User: The target is dihydrofolate reductase from Pirellulaceae. Its site combines strands, helices and loops, with aromatic side chains alongside acidic ones.

Target: MRKIIYFVTASLDGFIARPSGAIDWLIQAEGNEDFGFATFLESIDTVVQGRNTYEQVLTFGPYPYAEKKNFVFSRKLLQCQHAEVVRQGVSDFVRWIHSRPGKDVWLVGGGQLAASFLHVGAIDEIKVFVQPILLGEGLPIVAHIGRDTRLKVKYSHTFGQGLVQIDYDVLR

Starting 75-residue minibinder: KSLLTRYQIKEVKALIDFVKEGKLNKKAFAQGGEYQSPFFNPQEQMGVSKEELEKMSDEELVKLLKKALKKLEKQ

Structure prediction before any mutation:
């Protein structure tokens, strides 16, 4: 069955962005280090984003995921240049994804959409890249959902620039 | 070619087109973080400072990107 994977970077204290949405604090790759991202991209065929995340990605340069199937969750947008707009709930979308063949699904974020997917038990894995920084405030990796979610570690790896990858199975 | 090199080539080709269309924000591109583009570090791959990159004309930038593309294609 296709997995839905939250592949994300965060500060040590659990934020994915400053309160403004800024990500100026991220480590920039050096040499031939891509933190396993190319291999991850080969494993997925579908990209899912919230509206704010999609709009932020557009500010970085050419849309980087154009060769994948793209979905943006929004009740307000009429259309997106690079994505199909999903107006229905997360549960209906997840059922649709599971009814179709394909590779895994990358849940890009943000933390509110991740919380919505987690709430319906739809996240199979979290792959978090922990930046060596404490932000003290920001947008949380998962927004409030009012309950605990247990995780089982699968793998961890420390990169040279102090970035730590931790892969978790999400327990139901 | 390695998987990483193939992604680097795709990204550089997309950047060339984006610059030719007048769409690139050079300041944002020069200051970009790992999350946006882990495949291509412009200072490292093109051998220019952030300040130089921000000041380049679109034509100069396309020339440097094409040079970087040729280098990647030889790998």
């Amino acid at each position: 069955m296709r997995k839905i994977i939250y592949f994300v970077t965060a500060s040590l204290d659990g934020f994915i962005a400053r309160p403004s949405g800024a990500i100026d604090w991220l480590i920039q790759a050096e040499g031939n280090e891509d933190f396993g991202f190319a291999t991850f991209l080969e494993s997925i065929d579908t990209v899912v984003q919230g509206r704010n995340t999609y709009e932020q990605v557009l500010t970085f340069g050419p849309y980087p995921y154009a060769e994948k199937k793209n979905f943006v969750f929004s009740r307000k947008l009429l259309q997106c240049q690079h994505a199909e707009v999903v107006r229905q709930g997360v549960s209906d979308f997840v059922r649709w994804i599971h009814s179709r063949p394909g590779k895994d699904v990358w849940l890009v974020g943000g933390g509110q959409l991740a919380a919505s997917f987690l709430h319906v038990g739809a996240i199979d894995e979290i792959k978090v890249f922990v930046q060596p920084i404490l932000l003290g405030e920001g947008l949380p990796i998962v927004a409030h959902i009012g309950r605990d979610t247990r995780l089982k570690v699968k793998y961890s790896h420390t990169f040279g620039q102090g970035l730590v990858q931790i892969d978790y199975d999400v327990l139901r | 070619k390695s998987l990483l090199t193939r992604y680097q080539i795709k990204e550089v080709k997309a950047l060339i087109d984006f610059v030719k269309e007048g769409k690139l924000n050079k300041k944002a591109f020069a200051q970009g973080g790992e999350y946006q583009s882990p495949f291509f570090n412009p200072q490292e791959q093109m051998g220019v400072s952030k300040e130089e990159l921000e000041k380049m004309s679109d034509e100069e930038l396309v020339k440097l990107l094409k040079k970087a593309l040729k280098k990647l294609e030889k790998q």

Reply: All structures here, and every verdict on whether binding rises, falls or holds, are computed rather than measured. Each design is compared with the parent sequence, the best so far, and only an improvement is carried forward.

User: Are the binder mutations L3→H and L24→Y harmful or helpful?

Reply: Very harmful, the prediction suggests. Binder L3, in helix 1, originally rests against target A38 and E42, while loop residue L24 grazes target G61. The mutant cannot be placed reliably, so its contacts offer no explanation.

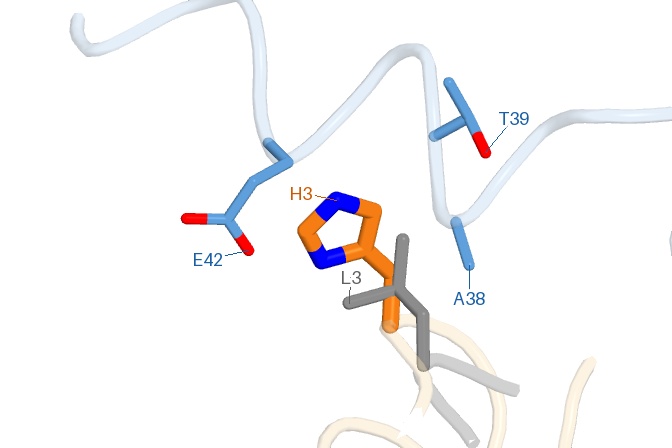
L3→H near target A38, T39 and E42, with the old side chain gray, the new one orange and target residues blue. The close-ups each come from a single predicted structure, whose polar contacts are dashed; the discussion ignores those that don't recur across predictions.

User: Do L3→N and E34→K disrupt association with the target?

Reply: Yes, predicted association weakens. Binder N3 keeps target E42 but loses A38, perhaps because a polar amide replaces leucine's nonpolar surface. In helix 3, position 34 goes from no stable contact to merely brushing target F60.

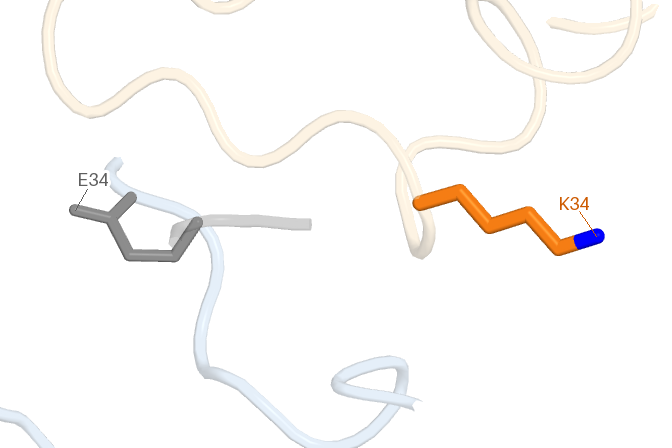
E34→K, with the old binder superimposed on the new pose and no target residue near enough to draw.

User: Does binding survive E34→W and P38→M intact?

Reply: Yes, and it is predicted to improve, so both join the parent sequence. Unlike the glutamate, binder W34 nestles against target T9, L26 and F35. Binder M38 retains proline's contact with target F37. Burying an indole in that largely nonpolar patch plausibly helps, though neither mutation is tested alone.

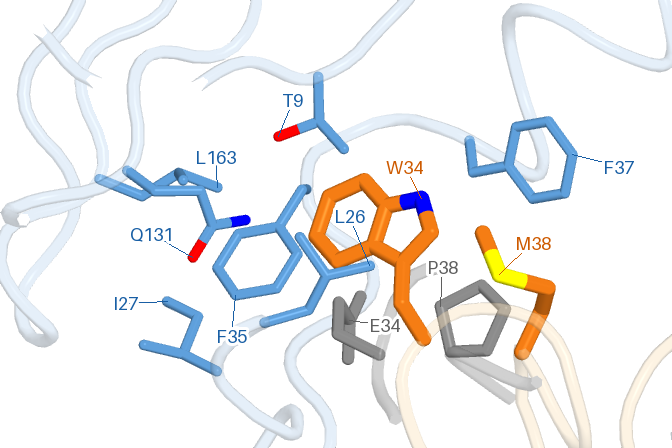
E34→W and P38→M with target T9, L26, F35 and F37.

User: Are Q8→H and F18→I harmful or helpful?

Reply: Very harmful, as modelled. Binder H8 loses glutamine's faint contact with target N32. Binder F18 covers target G61 and P62, whereas isoleucine reaches only P62, suggesting that a flat ring fits this loop better. Binder N41 also loses its hydrogen bond to target A29's backbone, and new contacts elsewhere apparently cannot compensate.

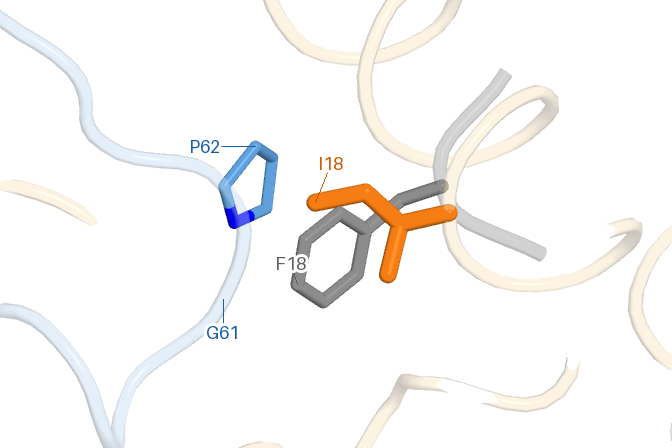
F18→I beside target G61 and P62.

User: Do Y7→W and W34→N disrupt association?

Reply: Yes, computed association suffers. Binder W7 preserves tyrosine's contacts with target A38 and L41 and a hydrogen bond to E42, but no longer lies against E42. Binder N34 abandons target T9, L26 and F35 and only skims I23 and F60, probably the greater loss.

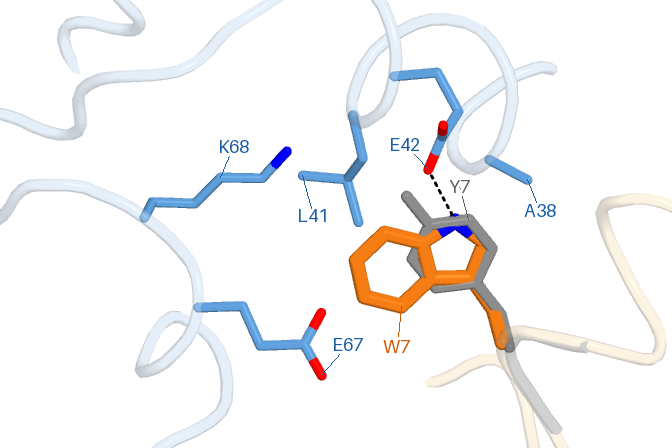
Y7→W with target A38, L41 and E42.

User: Does binding survive F18→E and Y35→E intact?

Reply: No, it is predicted to weaken greatly. Binder E18 keeps target P62 but loses G61. Binder Y35 leans on target I23 and F60, while E35 hardly reaches I23. Carboxylates likely make poor substitutes for rings on these nonpolar surfaces.

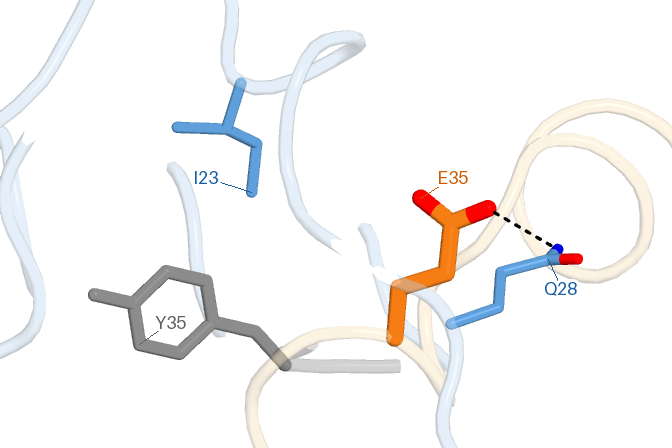
Y35→E near target I23 and Q28, with the old binder superimposed on the new pose.

User: Do A14→E and F18→V harm or help?

Reply: They harm predicted binding severely. Binder A14 sits snugly against target P62, which glutamate only grazes, and V18 keeps P62 but gives up G61. The loop seems to prefer the small alanine and broad phenylalanine.

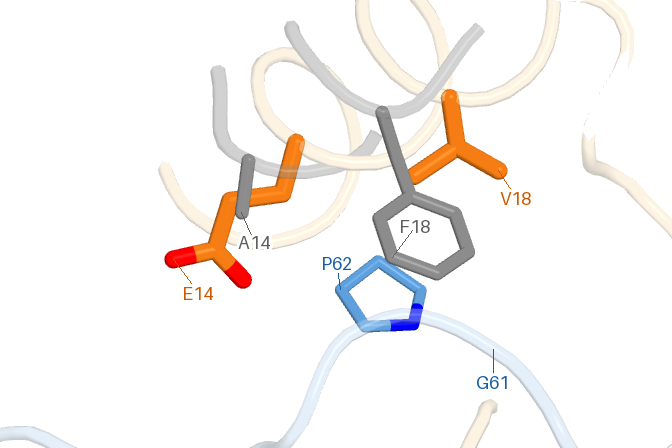
A14→E and F18→V beside target G61 and P62.

User: Do L3→N and A28→G disrupt association?

Reply: Yes, association is expected to weaken. Binder N3 loses target A38 and scarcely meets E42, from which binder Y7 also loosens. In helix 2, G28 brushes target T59, as alanine does, and also F60. Glycine may additionally destabilize that helix.

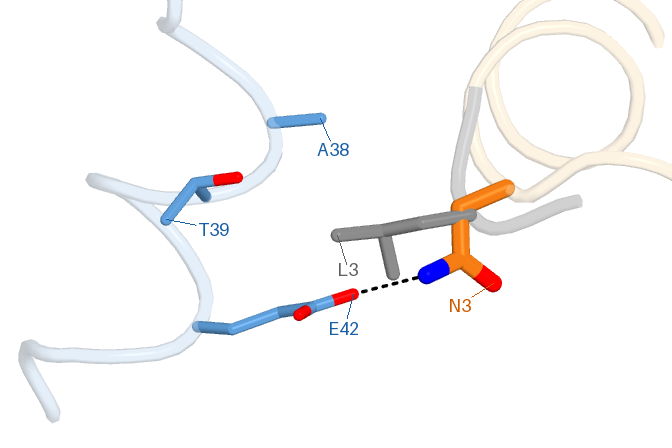
L3→N near target A38, T39 and E42.

User: Does binding survive L4→N and E11→R intact?

Reply: Yes, and predicted binding improves, so the parent sequence takes both. Binder N4 stays against target D34 and replaces leucine's contact with N32 by a hydrogen bond to its backbone. Where binder E11 has no lasting partner, R11 lies along target P62 and hydrogen-bonds to the backbone of F60 and P62. Both new side chains are donors, which likely suits exposed loop carbonyls. Binder Y35 also gains a hydrogen bond to target F7's backbone, so the credit cannot be apportioned.

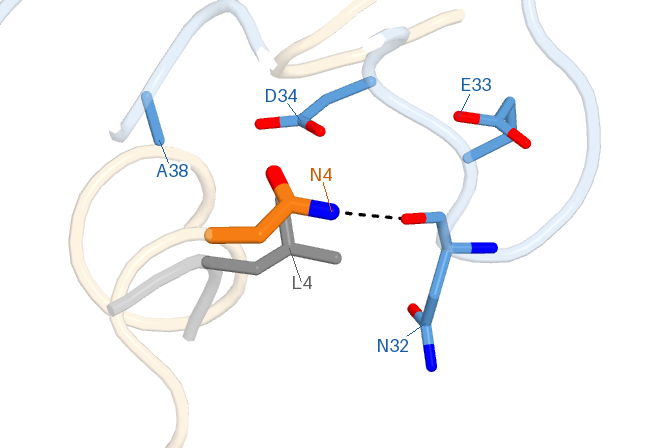
L4→N with target N32, E33 and D34.

User: Are K10→H and E44→Q harmful or helpful?

Reply: Very harmful, by computation. Binder H10 loses lysine's salt bridge to target E67, and neighboring R11 loses its hydrogen bond to target F60. Binder Q44 stays against target E30 without glutamate's like charge, but any relief seems outweighed.

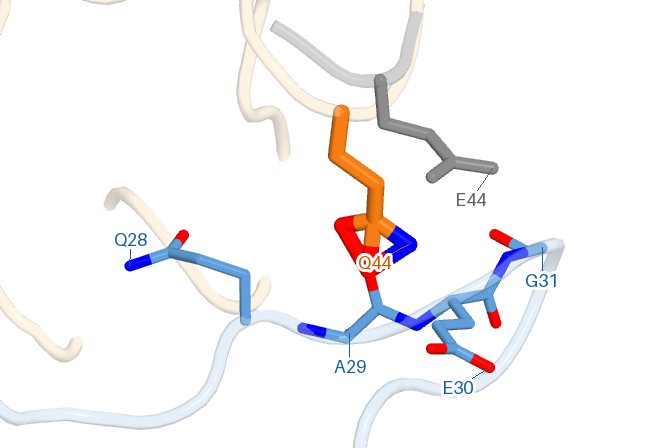
E44→Q near target A29, E30 and G31.

User: Do Y7→W and Q43→A disrupt association?

Reply: Yes, modelled association drops sharply. Binder W7 now keeps only target L41, losing A38 and the hydrogen bond to E42. The binder shifts, and its R11 loses its bonds to the target backbone. Position 43 has no stable contact either way, so tryptophan's bulk is the likelier cause.

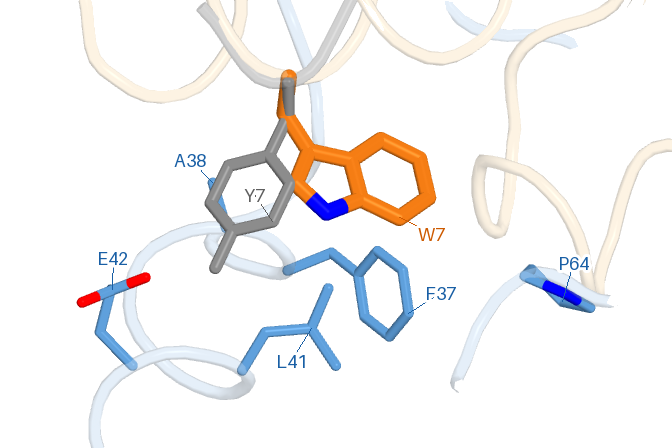
Y7→W with target F37, A38, L41 and E42.

User: Does binding survive L3→A and Y35→Q intact?

Reply: No, it weakens in the prediction. Binder A3 reaches target A38 but no longer E42. Binder Q35 trades tyrosine's aromatic surroundings, target F7, F37 and W106, for contact and a hydrogen bond with Y65. The binder repositions, its R6 forming a salt bridge with target E42 as its Y7 lets go of that residue.

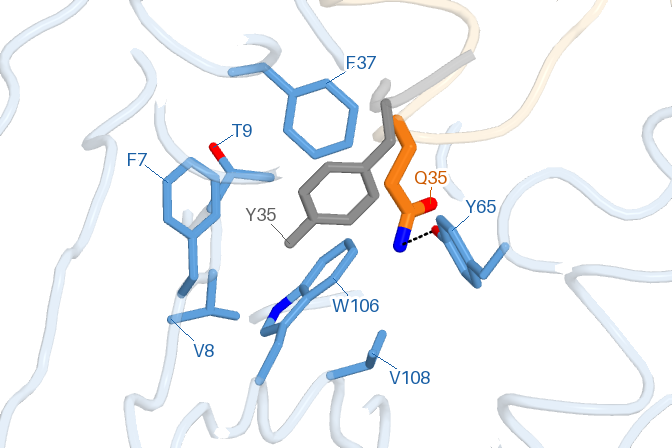
Y35→Q among target F7, F37, Y65 and W106.

User: Are L3→A and F18→Y harmful or helpful?

Reply: Very harmful, according to the model. Binder A3 again loses target E42, while Y18 preserves the contacts with target G61 and P62. These local changes hardly explain so large a drop, but binder Y7, R11 and Y35 each lose a hydrogen bond to the target, which may contribute.

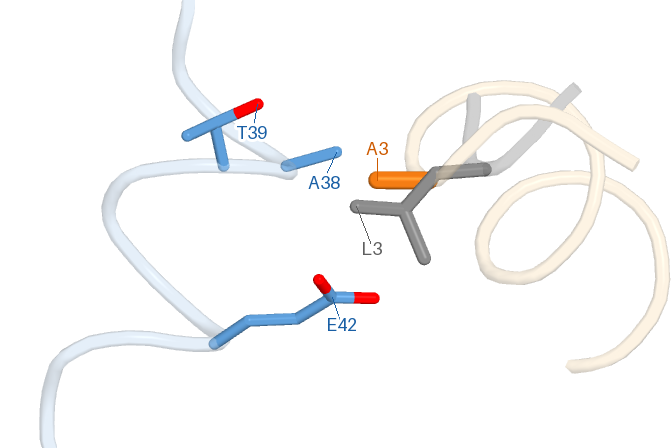
L3→A near target A38, T39 and E42.

User: Do G32→N and Y35→F disrupt association?

Reply: Yes, predicted association declines. Binder N32 settles against target I23 and F60, which glycine only skirts. Binder F35, however, lacks the hydroxyl for bonding to target F7's backbone, and leaves F7, F37 and W106 for F60. That hydroxyl may hold the ring in place.

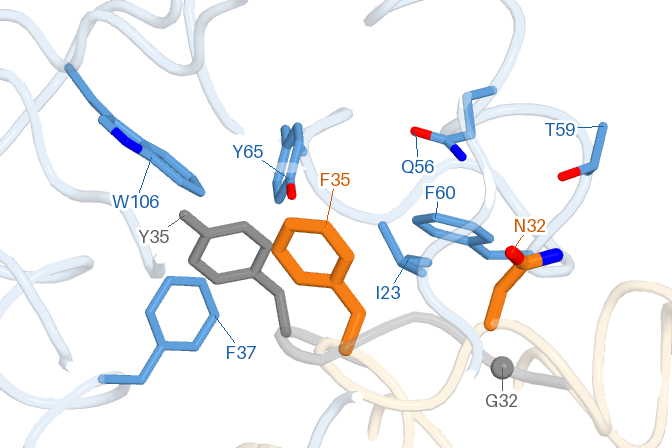
G32→N and Y35→F with target I23, F37, F60 and W106.

User: Does binding survive W34→P and Q36→F intact?

Reply: No, it is computed to weaken. In the parent sequence, binder W34 now touches target T9, F35, F129 and L163. Proline meets I23 and L26 instead, and may distort helix 3. Binder F36 also engages target F60 less than glutamine does.

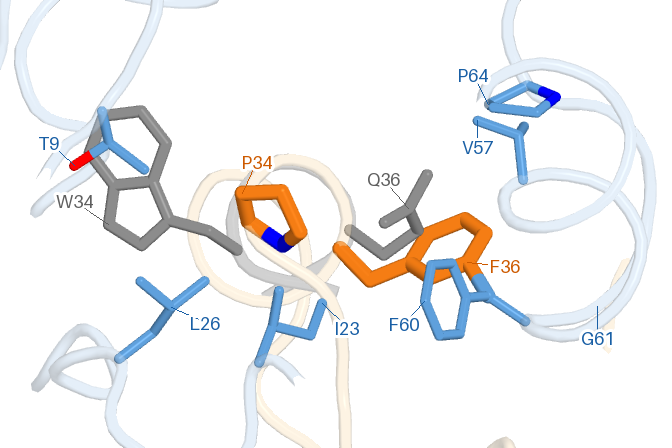
W34→P and Q36→F with target T9, I23, L26 and F60.

User: Are G32→F and Y35→W harmful or helpful?

Reply: Harmful, the prediction indicates. Binder F32 gains firmer contact with target I23 and reaches D24. Binder W35 moves to target T9 and L26, forfeiting tyrosine's aromatic neighbors and its bond to F7, while binder R11 loosens from target F60 and P62. A larger ring seems no substitute for tyrosine.

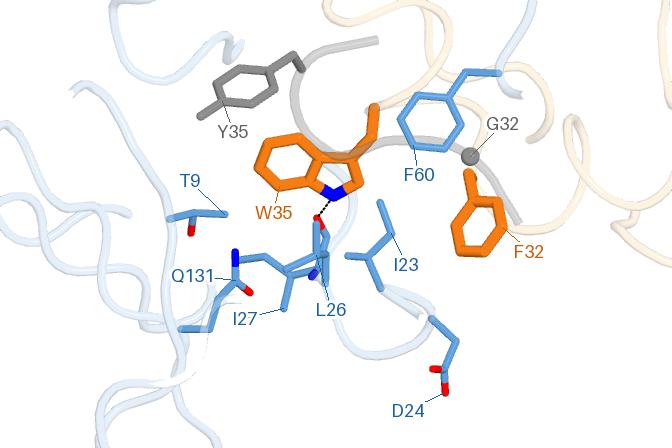
G32→F and Y35→W with target T9, I23, D24 and L26.

User: Which design is best overall?

Reply: The one carrying L4→N, E11→R, E34→W and P38→M. Its predicted binding is far better than the start's, and its interface is modelled with confidence.

Sequence: KSLNTRYQIKRVKALIDFVKEGKLNKKAFAQGGWYQSMFFNPQEQMGVSKEELEKMSDEELVKLLKKALKKLEKQ

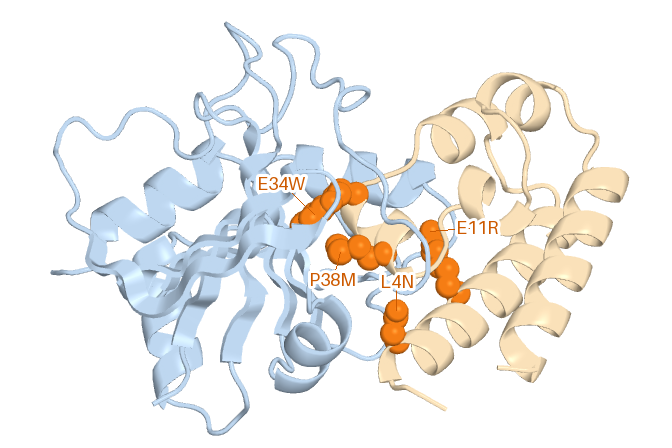
The final complex, with the target pale blue, the binder pale orange and side chains that differ from the start as orange spheres.

User: What does this target want from a binder?

Reply: Mutations come in pairs here, so individual preferences are inferences. On binder helix 1, the predictions favor leucine at 3 and tyrosine at 7 against target A38 and E42, and a positive charge at 10 facing target E67. They favor the hydrogen-bond donors N4 and R11 for the target's loop backbones, with small A14 and flat, nonpolar F18 at target P62.

On helix 3, they favor a large aromatic at 34 against target F35, F129 and L163, tyrosine at 35 bonding to target F7's backbone, and nonpolar M38 and F39 at target F37.

They disfavor small or polar residues at 3 and 34, tryptophan at 7, losing the charge at 10, and replacing F18 or Y35, even with another aromatic.